The target was an Hpt domain-containing protein from bacteria: MSQDPLRYFRVEARELVDQISAGVLDLDQQPGTEPVARLLRFAHTLKGAARVVRQQEIADRAHAFEEVLVPHRADGGALPADEMRELLRLNDEIEGYVAALEPTPEPAPAPAPA

The starting binder was a 118-residue nanobody, numbered sequentially along its chain: QVQLVESGGGLVQPGGSLRLSCVASGFSVSDYTMNWFRQAPGKEREFVAGVSGHSDLTYYADSVKGRFTVSRDDAKNTVYLQMNSLKPEDTGVYYCKRRDYFRSLDLWGQGTQVTVSS

Folding the sequences together gives this model.
Amino acid sequence: MSQDPLRYFRVEARELVDQISAGVLDLDQQPGTEPVARLLRFAHTLKGAARVVRQQEIADRAHAFEEVLVPHRADGGALPADEMRELLRLNDEIEGYVAALEPTPEPAPAPAPA
Amino acid sequence: QVQLVESGGGLVQPGGSLRLSCVASGFSVSDYTMNWFRQAPGKEREFVAGVSGHSDLTYYADSVKGRFTVSRDDAKNTVYLQMNSLKPEDTGVYYCKRRDYFRSLDLWGQGTQVTVSS
């Protein structure tokens, strides 16, 4: 009956992570102010939603993601390599935490047998 | 028919080194962000290292930074993970992953066991 807040968060977070993941890949290929603005909106929304449901690991990493992008909001220039690496790392960590919220019936792809 | 096959795992003493290989079939590793993940018994898989598909940027989990190096050999269609200064906490099954644009379509290898034990 009453896992409604986390259930809604799980669906919303999955959608936001898909958008963030796609945007990071797009930004890796082509810099611009529009991709930066879009990513900032998605990260901001994810951070806020994660805080409401006390998903601290997700919220902290969404905040760090925003902090990397904020200086580029106005001009969208190519991110320095170190900053792009940070976005890629944060993206993969956020995906891991969101995936861990999935209901247990969907196992990870089976590890290869020995 | 696409697949990833990891190899190079084994038993090594703390402080030792191993090099893992991930051979891809059915696609080019240069077209995708490729990752290494690991899973210790009783724990969830955790991110280790990655190399981006277009910029060839390498990036690492904090726990392995400075000790591990990921690289890609496009001619051999292979991703490597060089692991130096190994610690017992690096023990686990190491998986190669191809990052898809859609998360549900990520491709995983079968894994290779790394055991760091004195």
């Amino acid at each position: 009956m009453s896992q409604d807040p986390l259930r809604y968060f799980r669906v919303e977070a999955r959608e936001l992570v898909d958008q963030i993941s796609a945007g990071v890949l797009d930004l890796d290929q082509q810099p611009g102010t529009e991709p930066v603005a879009r990513l900032l909106r998605f990260a901001h929304t994810l951070k806020g939603a994660a805080r409401v449901v006390r998903q601290q690991e997700i919220a902290d990493r969404a905040h760090a993601f925003e902090e990397v992008l904020v200086p580029h909001r106005a001009d969208g220039g190519a991110l320095p390599a170190d900053e792009m690496r940070e976005l890629l790392r944060l993206n993969d960590e956020i995906e891991g935490y969101v995936a861990a919220l999935e209901p247990t019936p969907e196992p990870a792809p089976a590890p290869a047998p020995a | 028919q696409v697949q990833l096959v990891e190899s190079g795992g084994g038993l090594v003493q703390p402080g030792g080194s191993l090099r893992l290989s991930c051979v891809a079939s059915g696609f080019s590793v240069s077209d995708y962000t490729m990752n290494w993940f690991r899973q210790a018994p009783g724990k969830e898989r955790e991110f280790v290292a990655g190399v981006s598909g277009h910029s060839d940027l390498t990036y690492y989990a904090d726990s392995v930074k400075g000790r591990f190096t990921v690289s890609r050999d496009d001619a051999k269609n292979t991703v490597y993970l060089q692991m130096n200064s190994l610690k017992p906490e690096d023990t686990g099954v190491y998986y190669c992953k191809r990052r898809d644009y859609f998360r549900s379509l990520d491709l995983w290898g079968q894994g290779t066991q790394v055991t760091v034990s004195s």

The site lay across the target's helices, taking in residues from R14 to Q29 and from A81 to A100. Acidic side chains, including D28, D92 and E95, were interspersed with the nonpolar L25, M84 and L88. All structures and outcomes here were computed, so they are predictions of binding and not measurements. Each mutant was compared with the incumbent, the best design up to that point.

The first mutant carried H54G in the binder's CDR2, where the histidine had packed against and hydrogen-bonded to target Q29. Predicted affinity increased greatly, and the mutant became the incumbent. The pose shifted, and target D28 gained hydrogen bonds from the binder's S52 and the backbones of G54 and S55. Binder L57 reached target A81, although the salt bridge from binder R99 to target E95 was lost. Removing the side chain probably let the loop settle around D28.

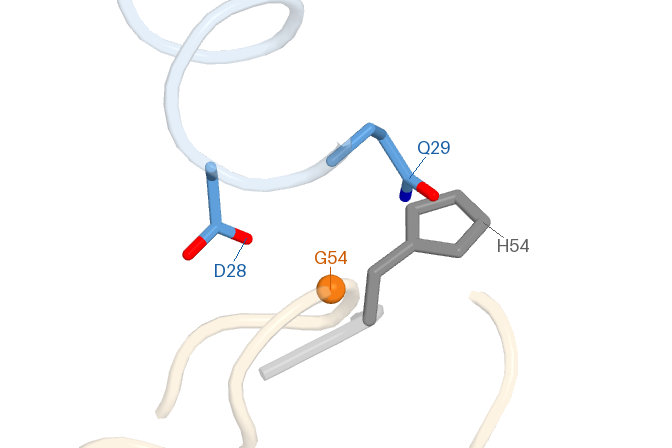
H54G beside target D28 and Q29, with the old side chain in gray, the new residue in orange and target residues in blue. Throughout, dashed lines are the polar contacts of just the one model drawn; the text follows the consensus of the predictions, so the two can differ.

R103L replaced a CDR3 arginine that formed salt bridges with target D92 and E95 and hydrogen bonds with S21 and N91. The result was a large decrease in predicted affinity. No reliable pose emerged. Leucine can make none of those side-chain bonds, and in this background nothing appeared to make up for them.

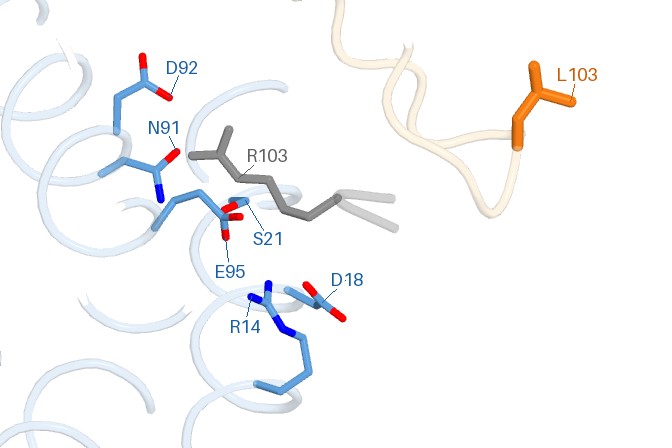
R103L laid onto the incumbent's pose, near target S21, N91, D92 and E95.

D56S changed a CDR2 aspartate that had no persistent contact with the target. Predicted affinity fell steeply. The serine made no lasting contact either. Elsewhere, binder S55 and R103 lost hydrogen bonds to the target backbone, while binder K97 and D106 both approached target E95, one with opposite charge and one with like charge. An effect on loop shape was possible, but the contacts offered no clear explanation.

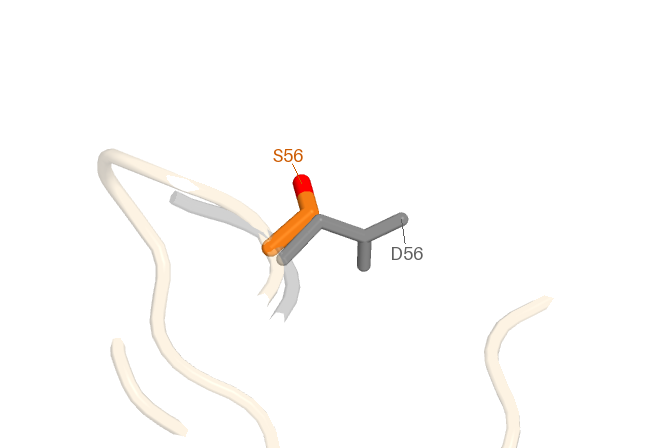
D56S, with no target residue close enough to be drawn.

S52G removed a CDR2 side chain that hydrogen-bonded to target D28 and rested against L88. Predicted affinity decreased sharply, and the complex could not be modelled with confidence. The small hydroxyl-bearing side chain had probably helped fix the loop against D28.

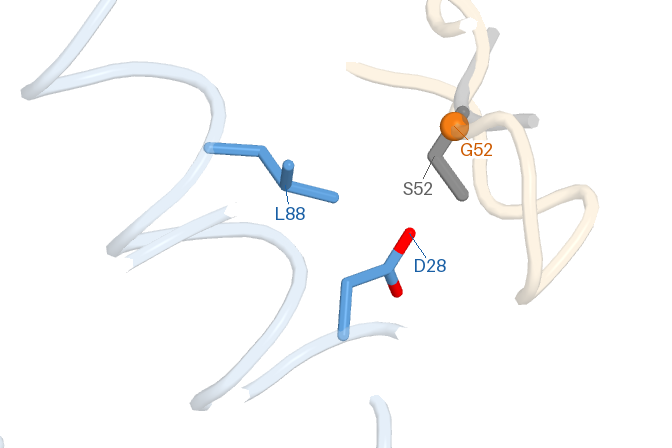
S52G near target D28 and L88.

L57F, Y59V and Y101R were introduced together. In CDR2, L57 had packed against target A81, M84 and R85, while Y59 lay across R85, L88, R89 and D92 and hydrogen-bonded to D92. In CDR3, Y101 had touched target A22 and bonded to D26. A large drop in predicted affinity followed, with no dependable pose. Three contact patches had changed at once, so the loss could not be assigned to any one.

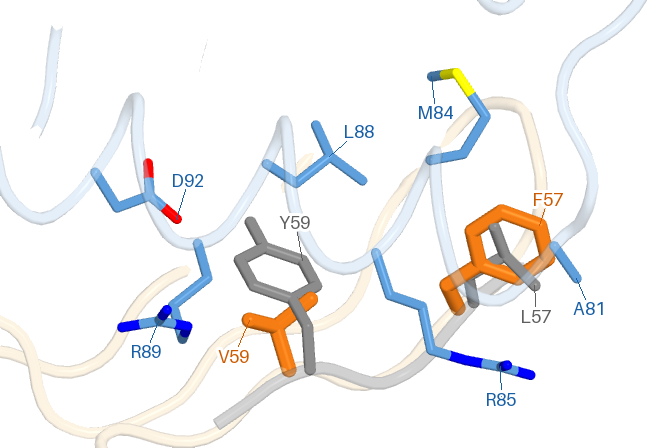
L57F and Y59V near target A81, M84, R85, L88, R89 and D92.

Another mutant combined D31K in CDR1 with F102K and R103L in CDR3. Neither D31 nor F102 had held a stable contact, whereas R103 had its polar network with target S21, N91, D92 and E95. Predicted affinity increased, and this mutant became the incumbent.

Binder K31 grazed target Q29, and K102 packed against target D18. The new L103 lay against target R14, E95 and A99, with its backbone hydrogen-bonded to D18. Binder K97 gained a salt bridge to target E95, binder R99 packed against the same glutamate, and framework F37 reached target G96, while binder Y101 lost its packing on target D26. Since R103L alone had been costly, its effect depended on one or both lysines. Plausibly, the added positive charge suited this acidic surface while other basic residues took over the arginine's role.

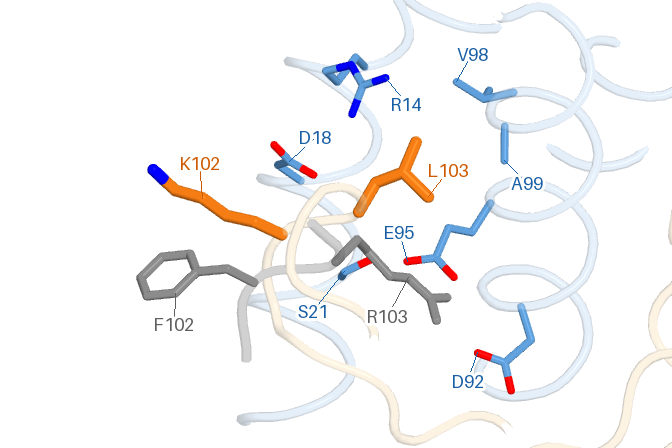
R103L and F102K near target R14, D18, E95 and A99.

T33V in CDR1 was next combined with K97R and D100F in CDR3. T33 had brushed target L25, D28 and D92, K97 had paired with target E95, and D100 had lightly touched target L25 and E95. Predicted affinity decreased substantially. R97 kept the salt bridge, and the two nonpolar replacements made only marginal contact, while binder S55 lost its bond to the target D28 backbone. The added hydrophobic surface apparently found little to pack against.

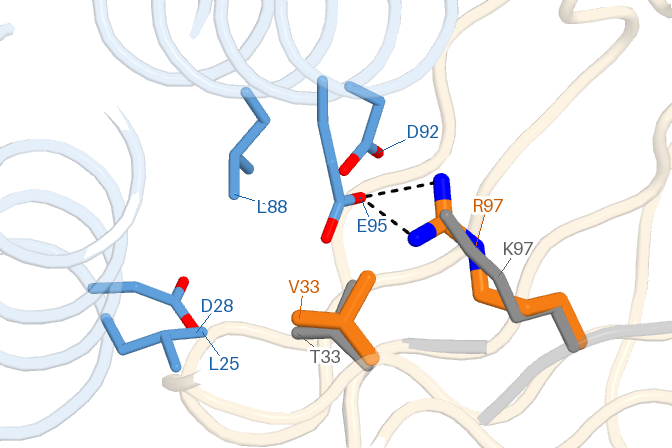
T33V and K97R near target L25, D28, L88, D92 and E95.

K97R was then made alone, replacing the lysine paired with target E95. Predicted affinity decreased, though less than in the triple mutant, suggesting that T33V, D100F or both had added to that loss. The arginine bridged to target D92 as well as E95, so an extra ion pair was no guarantee of improvement. The contacts did not explain the decline.

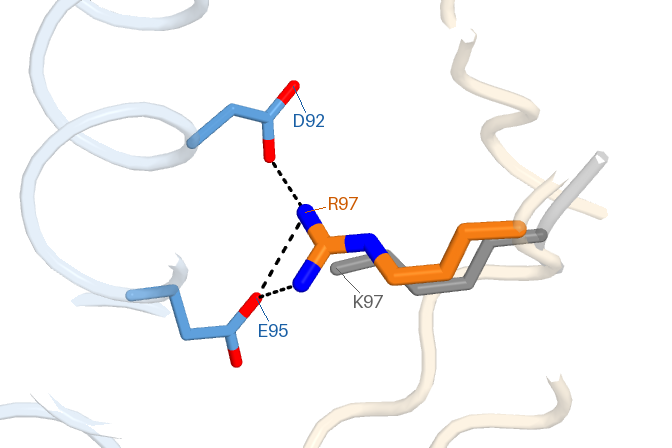
K97R beside target D92 and E95.

G54H restored the original histidine in place of the glycine whose backbone bonded to target D28. The reversion decreased predicted affinity. The histidine packed against target Q29, but the bond from position 54 disappeared, as did that from binder S55 to the D28 backbone. This supported the idea that a side chain here hindered the loop's approach.

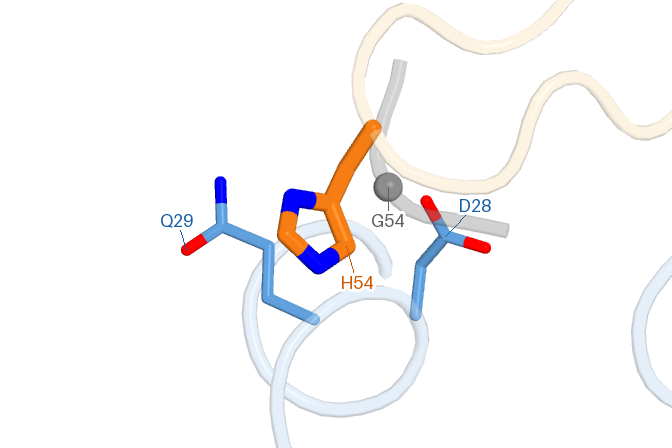
G54H beside target D28 and Q29.

Y59K exchanged the tyrosine spanning target R85, L88, R89 and D92 for lysine. Predicted affinity dropped a long way, and no convincing pose was found. Although lysine could in principle pair with D92, it lacked the ring's broad packing surface and would have brought positive charge near two target arginines.

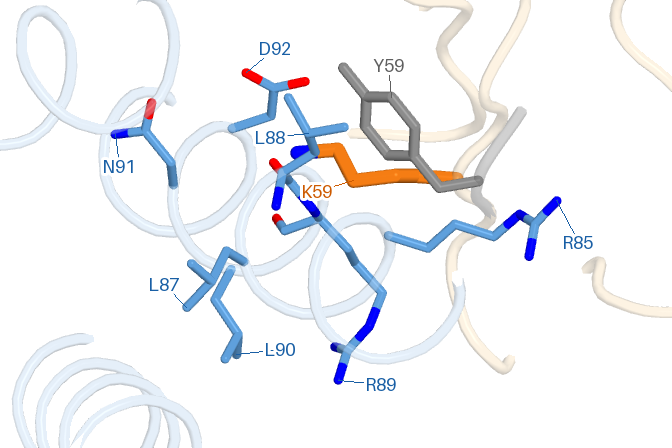
Y59K laid onto the incumbent's pose, near target R85, L88, R89 and D92.

N35Q lengthened a CDR1 side chain that hydrogen-bonded to target D92. The decrease in predicted affinity was large. Glutamine kept the bond, and binder R99 gained contact with target L25, but binder F37, F47 and L57 lost their packing against target G96, E93 and L88, respectively. One extra methylene may have held the surfaces apart.

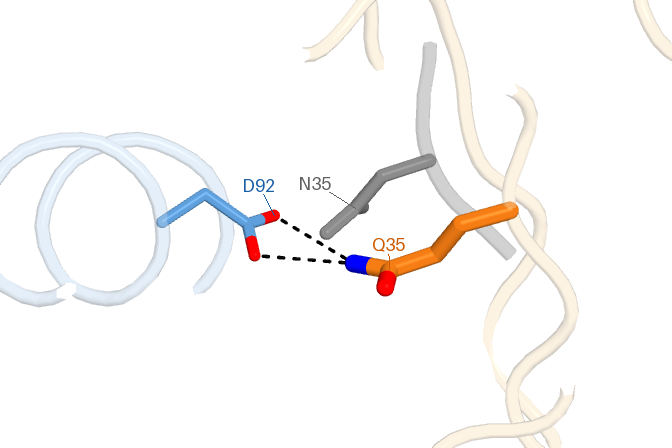
N35Q beside target D92.

S52R, R99Y and L103D were made together. S52 had engaged target D28 and L88, and L103 had packed against target R14, E95 and A99. In CDR3, R99 had salt bridges to target D92 and E95 and hydrogen bonds to S21 and N91. Predicted affinity decreased markedly, and the binder took a different pose. R52 paired with target D92 instead of bonding to D28, Y99 bonded to target D18 and S21, and D103 made no sustained contact. Trading a positive charge for a negative one in CDR3 probably suited the acidic patch poorly, though no substitution was isolated.

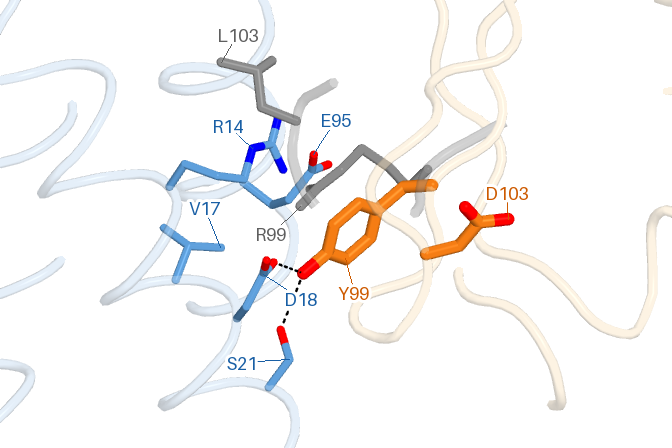
R99Y and L103D near target R14, D18, S21 and E95, with the old binder laid onto the new pose.

G54L put a branched, nonpolar side chain on the CDR2 residue whose backbone bonded to target D28. Predicted affinity fell heavily. Like histidine, leucine packed against target Q29 and gave up that bond. Binder S55 also lost two bonds to D28, and binder S52 left target L88. The bulk seemed to displace much of the loop.

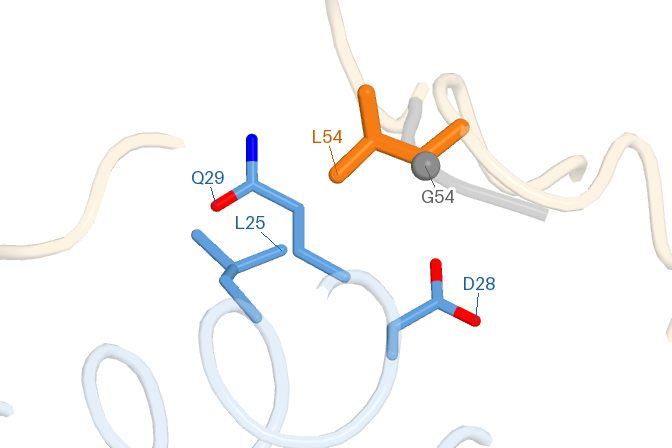
G54L near target L25, D28 and Q29.

S52R, T58E and Y59F altered three CDR2 contacts: those of S52 with target D28 and L88, the T58 backbone with target R85, and Y59 with the target surface from R85 to D92. Predicted affinity was much decreased, and the pose was uncertain. Phenylalanine preserved the ring, but with two accompanying substitutions the value of the tyrosine hydroxyl could not be judged.

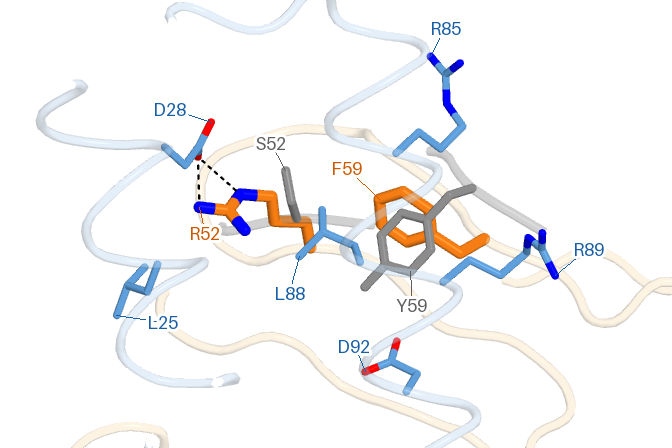
Y59F and S52R near target D28, R85, L88, R89 and D92.

Y59Q offered an amide in place of the tyrosine that covered target R85, L88 and R89 and bonded to D92. Again predicted affinity decreased greatly, leaving no trustworthy pose. A neutral hydrogen-bond donor thus did not rescue what lysine had lost, which pointed to the ring's shape and reach more than to charge.

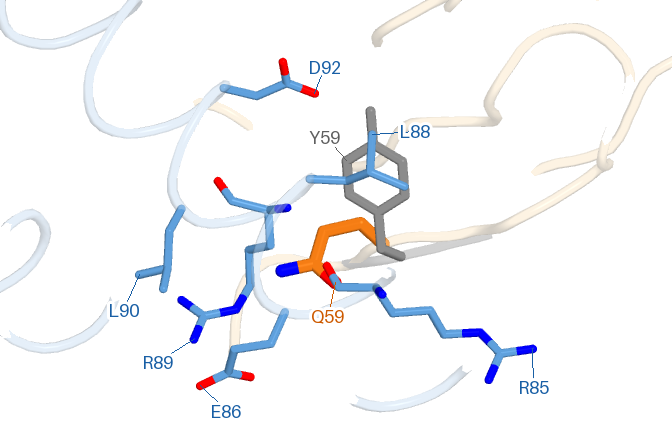
Y59Q laid onto the incumbent's pose, near target R85, L88, R89 and D92.

S52T added a methyl group to the serine that bonded to target D28 and touched L88. This brought a steep decrease in predicted affinity. Threonine still packed against L88, but D28 lost its bonds to that position and to the backbones of binder G54 and S55. Binder F37 also left target G96. With glycine disfavored too, the position appeared to need a hydroxyl on an unbranched side chain.

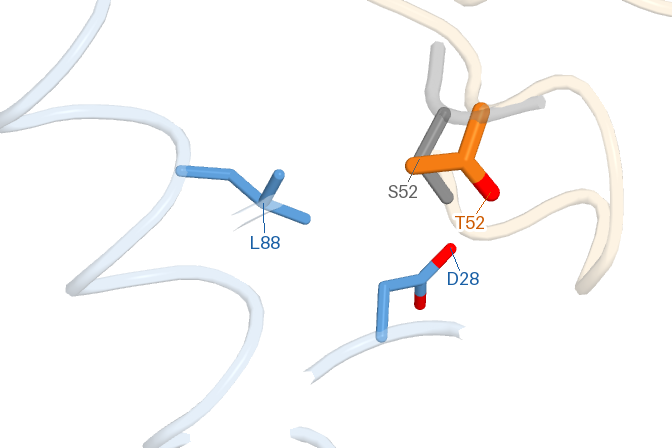
S52T near target D28 and L88.

G54N placed a small polar side chain at the glycine bonded to target D28. Predicted affinity decreased. Asparagine packed against target D28 and Q29, but the backbone bond from position 54 was lost, along with the bond from binder S55 to the D28 backbone. Aromatic, aliphatic and amide side chains had all interfered here, probably for want of room or of glycine's backbone freedom.

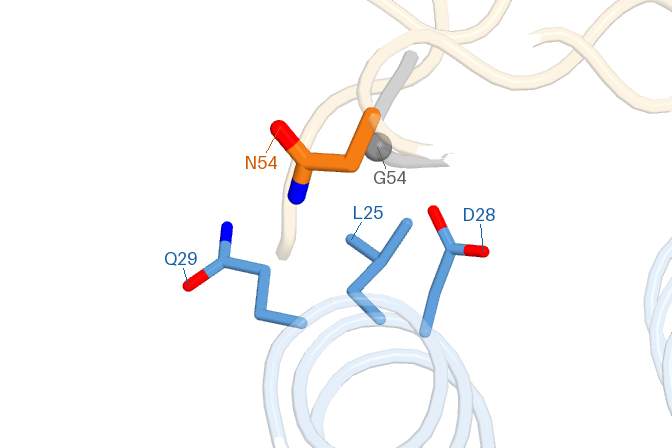
G54N near target L25, D28 and Q29.

T58Y, Y59M and R99W replaced the threonine whose backbone bonded to target R85, the tyrosine lying across target R85, L88, R89 and D92, and the arginine paired with target D92 and E95. Predicted affinity declined severely, and no pose could be assigned with confidence. Losing both the tyrosine ring and the arginine's charge was a likely cause, but their shares were unresolved.

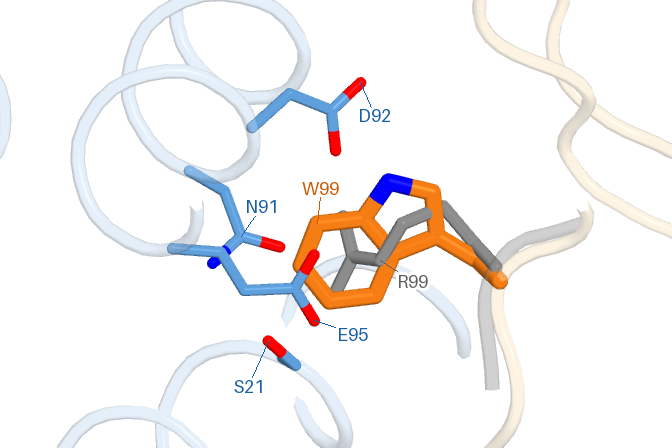
R99W laid onto the incumbent's pose, near target S21, N91, D92 and E95.

The best design overall carried D31K, H54G, F102K and R103L: QVQLVESGGGLVQPGGSLRLSCVASGFSVSKYTMNWFRQAPGKEREFVAGVSGGSDLTYYADSVKGRFTVSRDDAKNTVYLQMNSLKPEDTGVYYCKRRDYKLSLDLWGQGTQVTVSS

Its predicted affinity was far higher than that of the starting nanobody, and its interface was modelled with confidence.

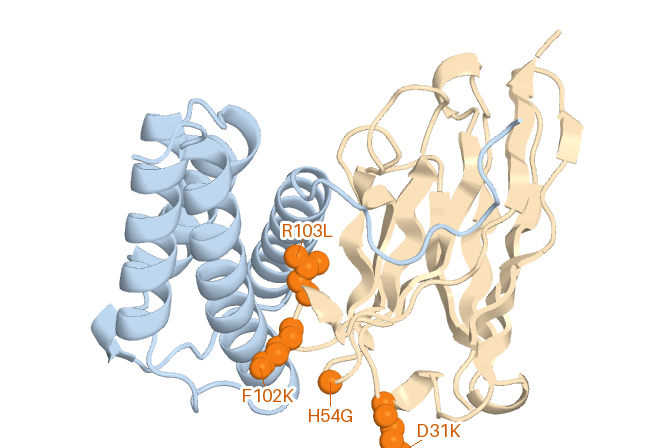
The final complex, with the target in pale blue, the binder in pale orange and side chains that differ from the start as orange spheres.

The predictions favored a binder whose CDR2 closed tightly around target D28, using serines at 52 and 55 and glycine at 54. Beside this, L57 and a tyrosine at 59 covered the target's M84, R85, L88 and R89. Target D92 was met by the binder's Y59, a short amide at 35 and R99, and target E95 by R99 and a lysine at 97. Leucine at binder position 103 was favored only in the company of the lysines at 31 and 102.

The predictions disfavored side chains at binder position 54, shrinking or branching at 52, lengthening at 35, arginine at 97 and flexible polar replacements for Y59. They also favored keeping D56, although it made no steady contact. Throughout, predicted affinity depended more on preserving the close fit around target D28 and D92 than on adding any one new contact.